# Mutating a minibinder against a carboxymuconolactone decarboxylase-like protein

The target is a carboxymuconolactone decarboxylase-like domain-containing protein from Deinococci. The site is a helical stretch running from L167 to L176, where hydrophobic side chains lie among acidic and neutral polar ones. All structures here are predicted, and the binding outcomes are computed from them rather than measured.

Target sequence: MPTRSVKPKKPHRKGKAPQPQVNVGSTPQPTAWVRVPLESEVPEDVQALFGKFREKTGFVPNVARNFALMPEHFLRWFRYYDFLMRNEEHSQLSRREREMIAVVVSAANHCEYCLASHSAYLREITGDPVLPEVLAANYRRAHLGPRELALCDFAHKMTHDSAAMTLEDVQVLRSLGLSDPAIFEAAQVAAMFNFTNRLANALGWVPNEVYYRQAREYGEPQG

Starting binder, 63 residues: MTEEEAVEEFKANFREIAEKALESNKTLPDEVKENLRKMFDEIKDDEGIKAFLGVMKRFGLID

Predicted starting complex, target first:
């Protein structure tokens, strides 16, 4: 099979271009270890959601393609996940804080998919291409303030040894000014990523290549 | 001794130590110190004592 140049294509305008399919060798890599349905095989409401992903980002996340093997489970997971991670009105944690938890948990669980995707989101939010790398390698080296460090500690401990959580862990967050709803939310974000990391790892989910490339320049925070 | 009496004895014996540690600390924001004072006042049982001492230790306020 002839070898193609592996030069990255220039991105089209933000949010408009389809991403190149990732090819390794002569056979495209599957995105999961179990069946990934063709888009034509999933229900119309799932197809409509894929259309919305394309409009917003220029691609369909592989997590959505893979999870759509069970479309009713996917829609219910996505509705909760999307609200948890994206709402501003009902959240006590900033988007930066929620994505930092996602990165720390995903690094601790060695989840390639969630680490790649949420590092990309955090790069967009902060305009800092280095911060997610340091969080994943060792968040204690990221020069975090006390609040953010305590959130990472909480999520990390919950991930490695949830049975050892005590009242002290909660009281640390309270002392740093987190409300009880904020503490509840931090636990929910960490739990969501423990759920999703394990699903992705158990089923061999492969991240979209664009997650590795996007937002790699220093820039203005995207919110 | 009842649990309530033991908690009040702890508070009586430890208040000055806790306040000196908070006052001498130069790195914690005043809001955090005030939250710790409120947490101390709200201790009601042995679990609350253990948690408070743990928080103080994590912040390097006691050994």

Binder helix 2 meets target Q171, S175 and L176 through V32, N35, L36 and M39. Helix 3 follows the site through E47, A51, V55, R58 and F59. Each step mutates the reference, the best design so far, and is compared with it.

## Step 1: N35Q/A51P/R58N

If you make N35Q/A51P/R58N in this binder, predicted binding drops sharply. In the reference, N35 hydrogen-bonds to the backbone of target S175, A51 rests against target L167 and E168, and R58 forms salt bridges with target E168 and D169. The variant cannot be placed reliably, so its contacts are unknown. Proline plausibly distorts helix 3, although the mutations cannot be judged separately.

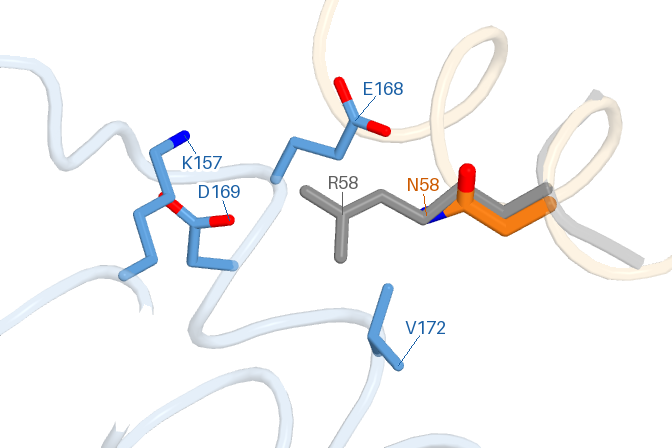
R58N, overlaid on the reference pose near target E168, D169 and V172, with the old side chain gray, the new one orange and target residues blue. In every panel, a dashed line is a polar contact in that particular model; the text goes by what most predictions agree on, which may be fewer bonds.

## Step 2: V32I/N35R/M39L

V32I/N35R/M39L lowers predicted affinity. All lie in helix 2, where V32 touches target L176 and M39 lies against target Q171 and S175. Isoleucine and leucine preserve hydrophobic character, whereas the much longer arginine may be unable to reproduce the N35 hydrogen bond. No dependable pose is available to check this.

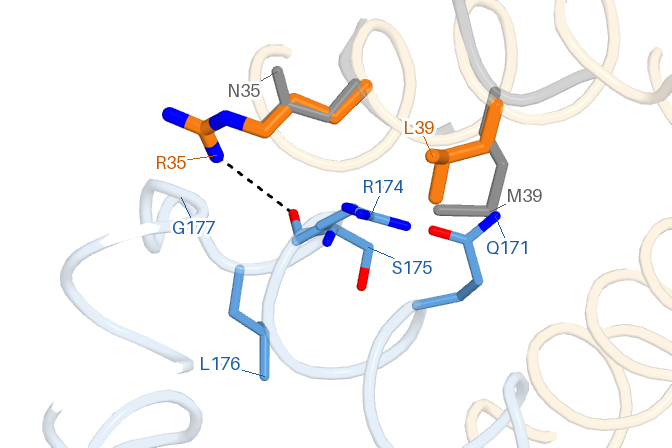
N35R and M39L beside target Q171, R174, S175 and L176.

## Step 3: N35M/L36F/F59H

Between N35M/L36F/F59H and the reference, the predicted advantage goes to the reference by a wide margin. Binder N35 and L36 originally meet target S175, and F59 meets target L176. Methionine gives up the hydrogen-bonding amide, and phenylalanine may crowd position 36. With the variant's placement uncertain, the role of the histidine is unresolved.

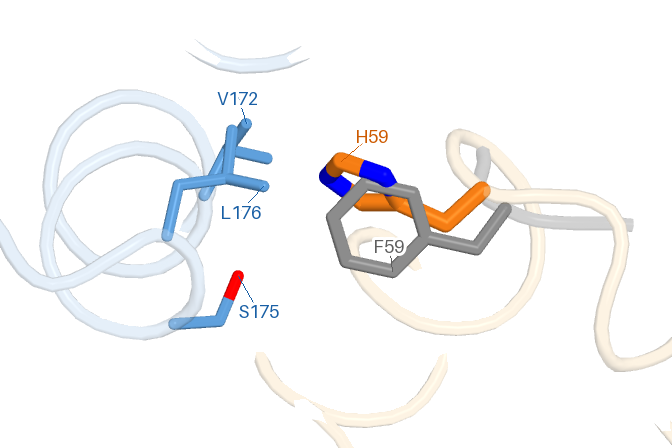
F59H, overlaid on the reference pose near target V172, S175 and L176.

## Step 4: M39L/F52H/R58Y/F59H

What M39L/F52H/R58Y/F59H does to predicted binding is reduce it. The mutations alter the binder's contacts with target Q171, S175 and L176 and remove the charge that pairs with target E168 and D169, and no convincing complex emerges. Binder F52 has no consistent target contact, so any harm from a polar histidine there might act through the binder's fold.

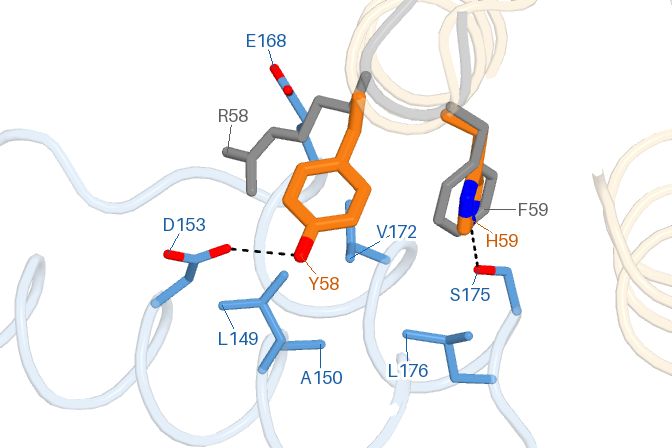
R58Y and F59H among target L149, A150, D153, V172, S175 and L176.

## Step 5: N35A/E47D/V55I/F59N

With N35A/E47D/V55I/F59N, binding is expected to fall steeply. In the reference, E47 leans on target L167, and V55 sits against target Q171 and V172. The variant, whose pose is unresolved, shortens residue 47, enlarges residue 55, and loses both the N35 amide and the ring beside target L176. The cost may be spread across both helices.

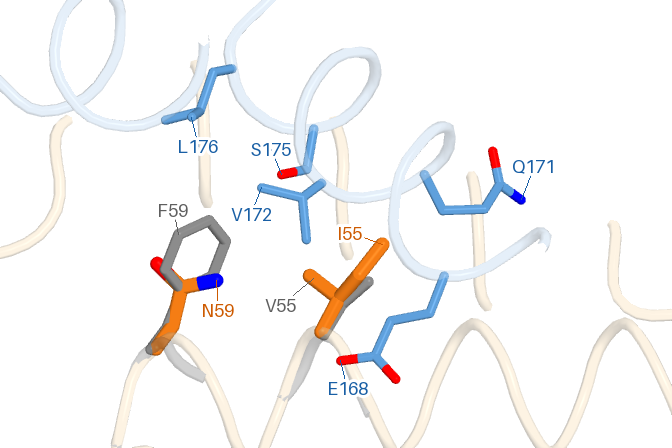
V55I and F59N, overlaid on the reference pose near target Q171, V172, S175 and L176.

## Step 6: E47Q/V55I/R58N/F59R

E47Q/V55I/R58N/F59R greatly lowers modelled affinity and leaves the binding mode undefined. Glutamine keeps the length of E47, but asparagine offers little to replace the packing of R58 on target V172, and arginine puts a charge where F59 meets target L176. Poorer coverage of these hydrophobic residues is a possible cause.

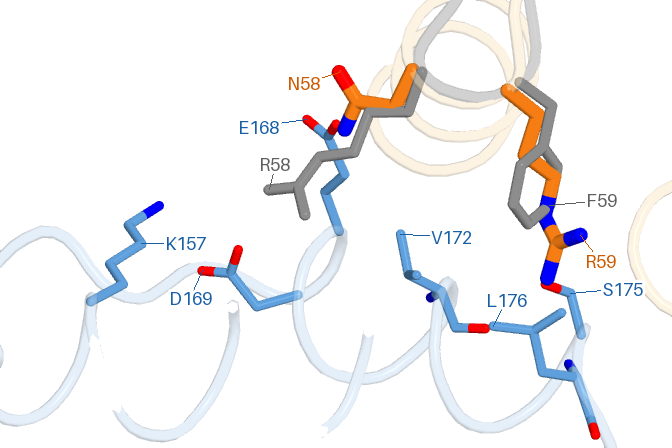
R58N and F59R, overlaid on the reference pose near target E168, D169, V172 and L176.

## Step 7: N35S/M39Q/G54R/F59Y

Set against N35S/M39Q/G54R/F59Y, the reference is far ahead in predicted binding. Binder G54 only grazes target E168. An arginine there could in principle pair with that acid, but no trustworthy pose shows it doing so. Meanwhile, serine shortens the hydrogen-bonding residue at 35, glutamine makes position 39 polar, and tyrosine adds a hydroxyl near target L176.

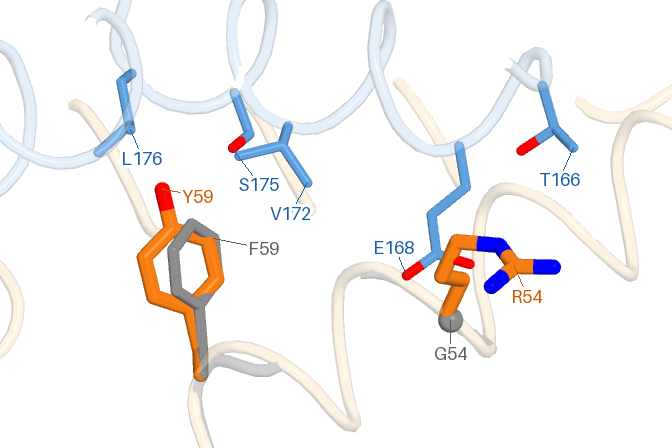
F59Y and G54R, overlaid on the reference pose near target E168, V172, S175 and L176.

## Step 8: V32I/E47L/V55Y

The effect of V32I/E47L/V55Y is a large reduction in computed binding. Leucine at 47 is chemically a reasonable partner for target L167, and V32I adds little bulk near target L176. Tyrosine, however, may be too large for the space V55 occupies against target Q171 and V172. This remains an inference, since the complex is poorly determined.

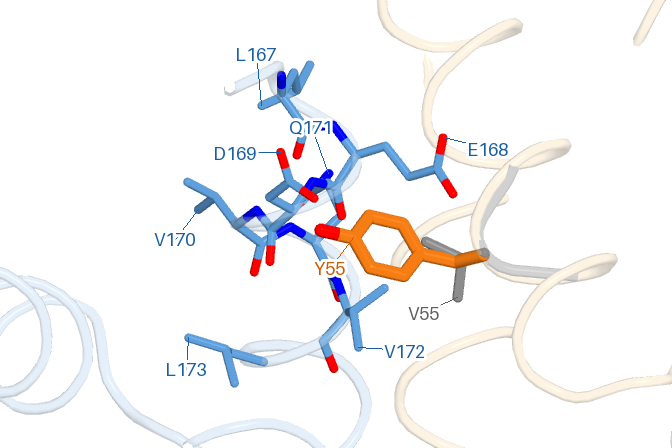
V55Y, overlaid on the reference pose near target E168, Q171 and V172.

## Step 9: V7I/E9K/M39E/G54R

If the binder carries V7I/E9K/M39E/G54R, predicted binding goes down substantially. V7 and E9 lie in helix 1 and have no lasting contact with the target. Glutamate puts a charge where M39 lies against target Q171 and S175, and arginine adds bulk near target E168. Either could disturb the fit, and the modelling settles on no clear arrangement.

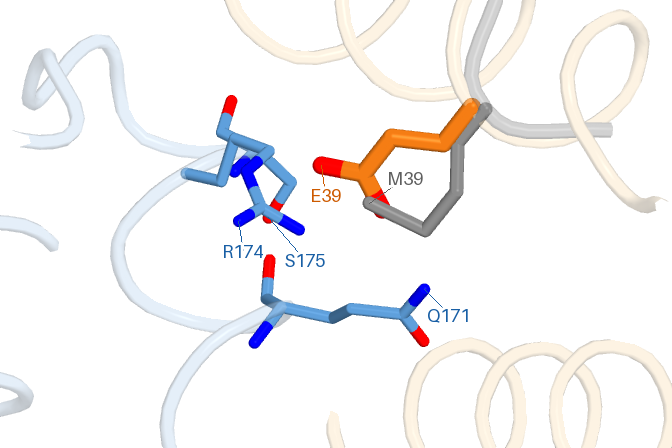
M39E beside target Q171, R174 and S175.

## Step 10: M39Q/E47M/G48N/A51I

M39Q/E47M/G48N/A51I weakens predicted affinity. Binder E47 and A51 originally meet target L167, which G48 just brushes. Larger residues at 48 and 51 may hold helix 3 away from the site, while glutamine again removes hydrophobic character at 39. The new contacts cannot be assigned with confidence.

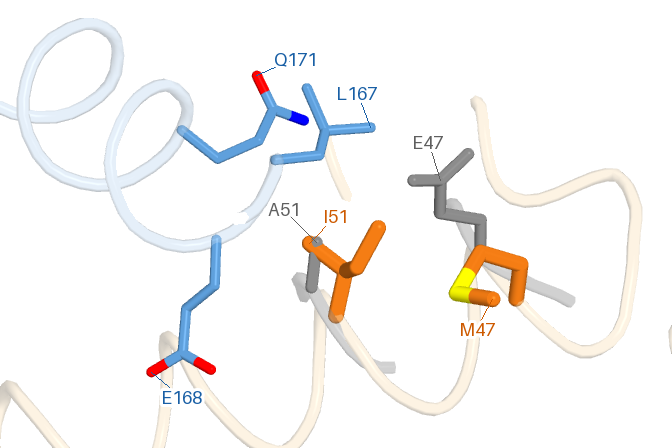
A51I and E47M beside target L167, E168 and Q171.

## Step 11: V32L/L36I/R58I/F59K

Comparing V32L/L36I/R58I/F59K with the reference, the prediction strongly favors the reference. The helix 2 mutations are conservative, although the branching of isoleucine could shift the packing on target S175. In helix 3, isoleucine has less reach than R58, and lysine is probably a poor substitute for F59 against target L176. The variant has no secure placement.

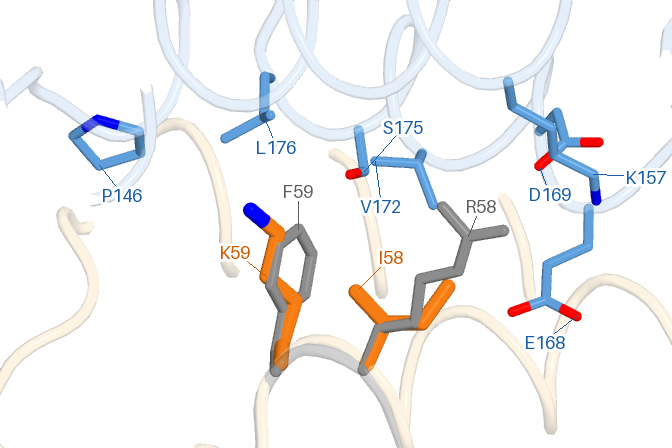
R58I and F59K, overlaid on the reference pose near target E168, D169, V172 and L176.

## Step 12: V32M/A51G/V55I/F59K

What V32M/A51G/V55I/F59K does to modelled binding is cut it severely, again without a credible pose. Glycine removes the methyl group facing target L167 and E168 and tends to destabilize helices. Both original partners of target L176, binder V32 and F59, are also replaced. V55I recurs here, but its companions obscure its own effect.

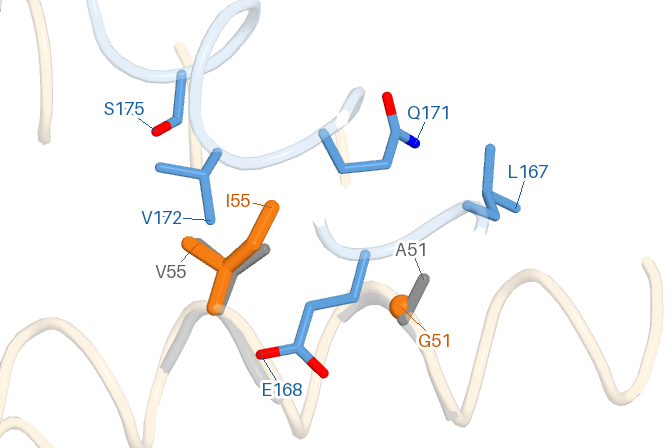
V55I and A51G, overlaid on the reference pose near target L167, E168, Q171 and V172.

## Step 13: A51R/R58F/F59V

With A51R/R58F/F59V, predicted binding declines steeply. Arginine may not fit where A51 approaches target L167 and E168, despite the complementary charge, and valine offers target L176 less surface than F59. Lacking a reliable complex, this step says little about phenylalanine at 58. The starting design remains the reference.

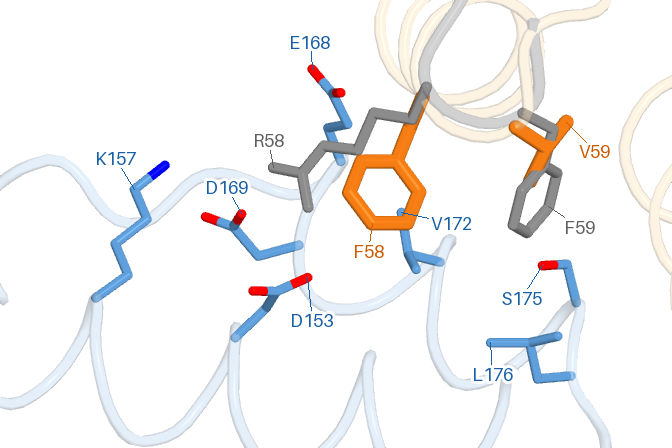
R58F and F59V, overlaid on the reference pose near target D153, E168, V172 and L176.

## Step 14: M39L/R58W/F59H

M39L/R58W/F59H greatly raises predicted affinity, and the variant becomes the reference. Binder W58 gives up the salt bridges to target E168 and D169 but keeps the contact with V172. It also packs against target P146, L149, A150 and L176 and hydrogen-bonds to D153. Tryptophan suits this surface, since its broad ring can cover hydrophobic side chains while its NH donates to an acid.

Binder H59 stays against target L176 and gains a hydrogen bond to S175. L39 retains target Q171 and S175 and adds R174, while binder V32 loses touch with target L176.

M39L and F59H also appear in step 4, which has tyrosine at 58 and the additional F52H. The contrast points to tryptophan, the retention of F52, or both. The new contacts make W58 the likeliest contributor, but no variant isolates it.

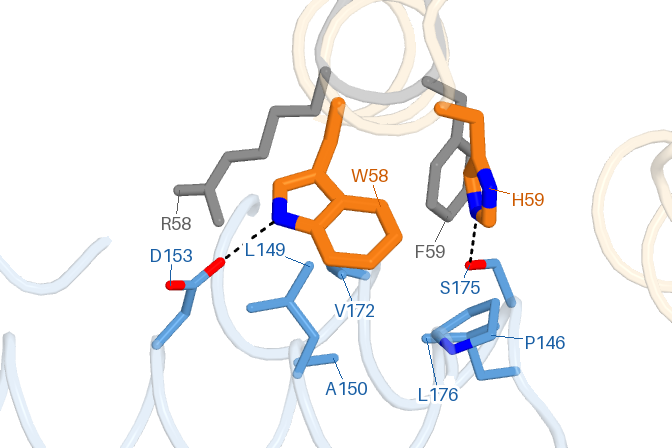
R58W and F59H among target P146, L149, A150, D153, V172, S175 and L176.

## Step 15: K20R/L22F/T27E/D63N

Between K20R/L22F/T27E/D63N and the reference, the predicted advantage goes to the variant, and these mutations are carried forward. Positions 20 and 22 lie in binder helix 1, and 27 and 63 in loops. None contacts the target consistently before or after, so contacts do not explain the gain. An effect on the binder's fold is conceivable.

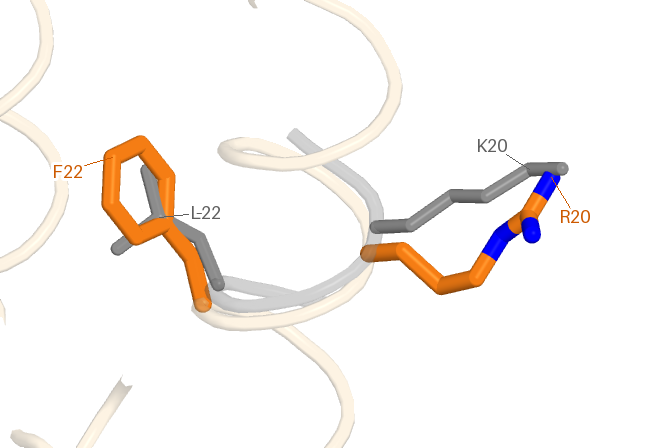
K20R and L22F, with no target residue near enough to be drawn.

## The resulting design

The best design combines M39L/R58W/F59H with K20R/L22F/T27E/D63N. It is predicted to bind far better than the starting binder, and its interface is modelled with confidence.

Final sequence: MTEEEAVEEFKANFREIAERAFESNKELPDEVKENLRKLFDEIKDDEGIKAFLGVMKWHGLIN

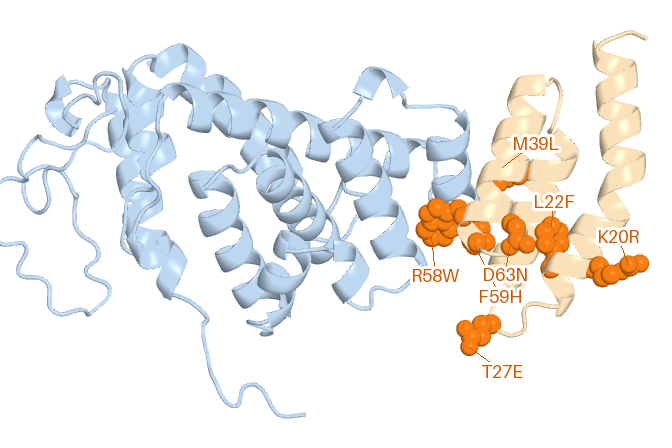
The final complex, with the target pale blue, the binder pale orange and side chains that differ from the start as orange spheres.

## What the target wants from a binder

The predictions favor a large aromatic hydrogen-bond donor at binder position 58, where tryptophan spans target P146, L149, A150, V172 and L176 and bonds to D153. The original salt bridges are dispensable in that setting. Alongside it, they favor histidine at 59, bridging target S175 and L176, and leucine at 39 against target Q171, R174 and S175. The support is for this combination, with F52 intact.

The rest of the favored interface is unchanged: N35 bonds to the backbone of target S175, L36 packs beside it, E47 meets target L167, and the compact A51 and V55 lie close against the target helix.

Predicted binding falls in every variant that replaces N35, A51 or V55, makes 39 polar, puts arginine at 54 or places a positive charge at 59. Because these mutations always come with others, the case for avoiding each one is provisional.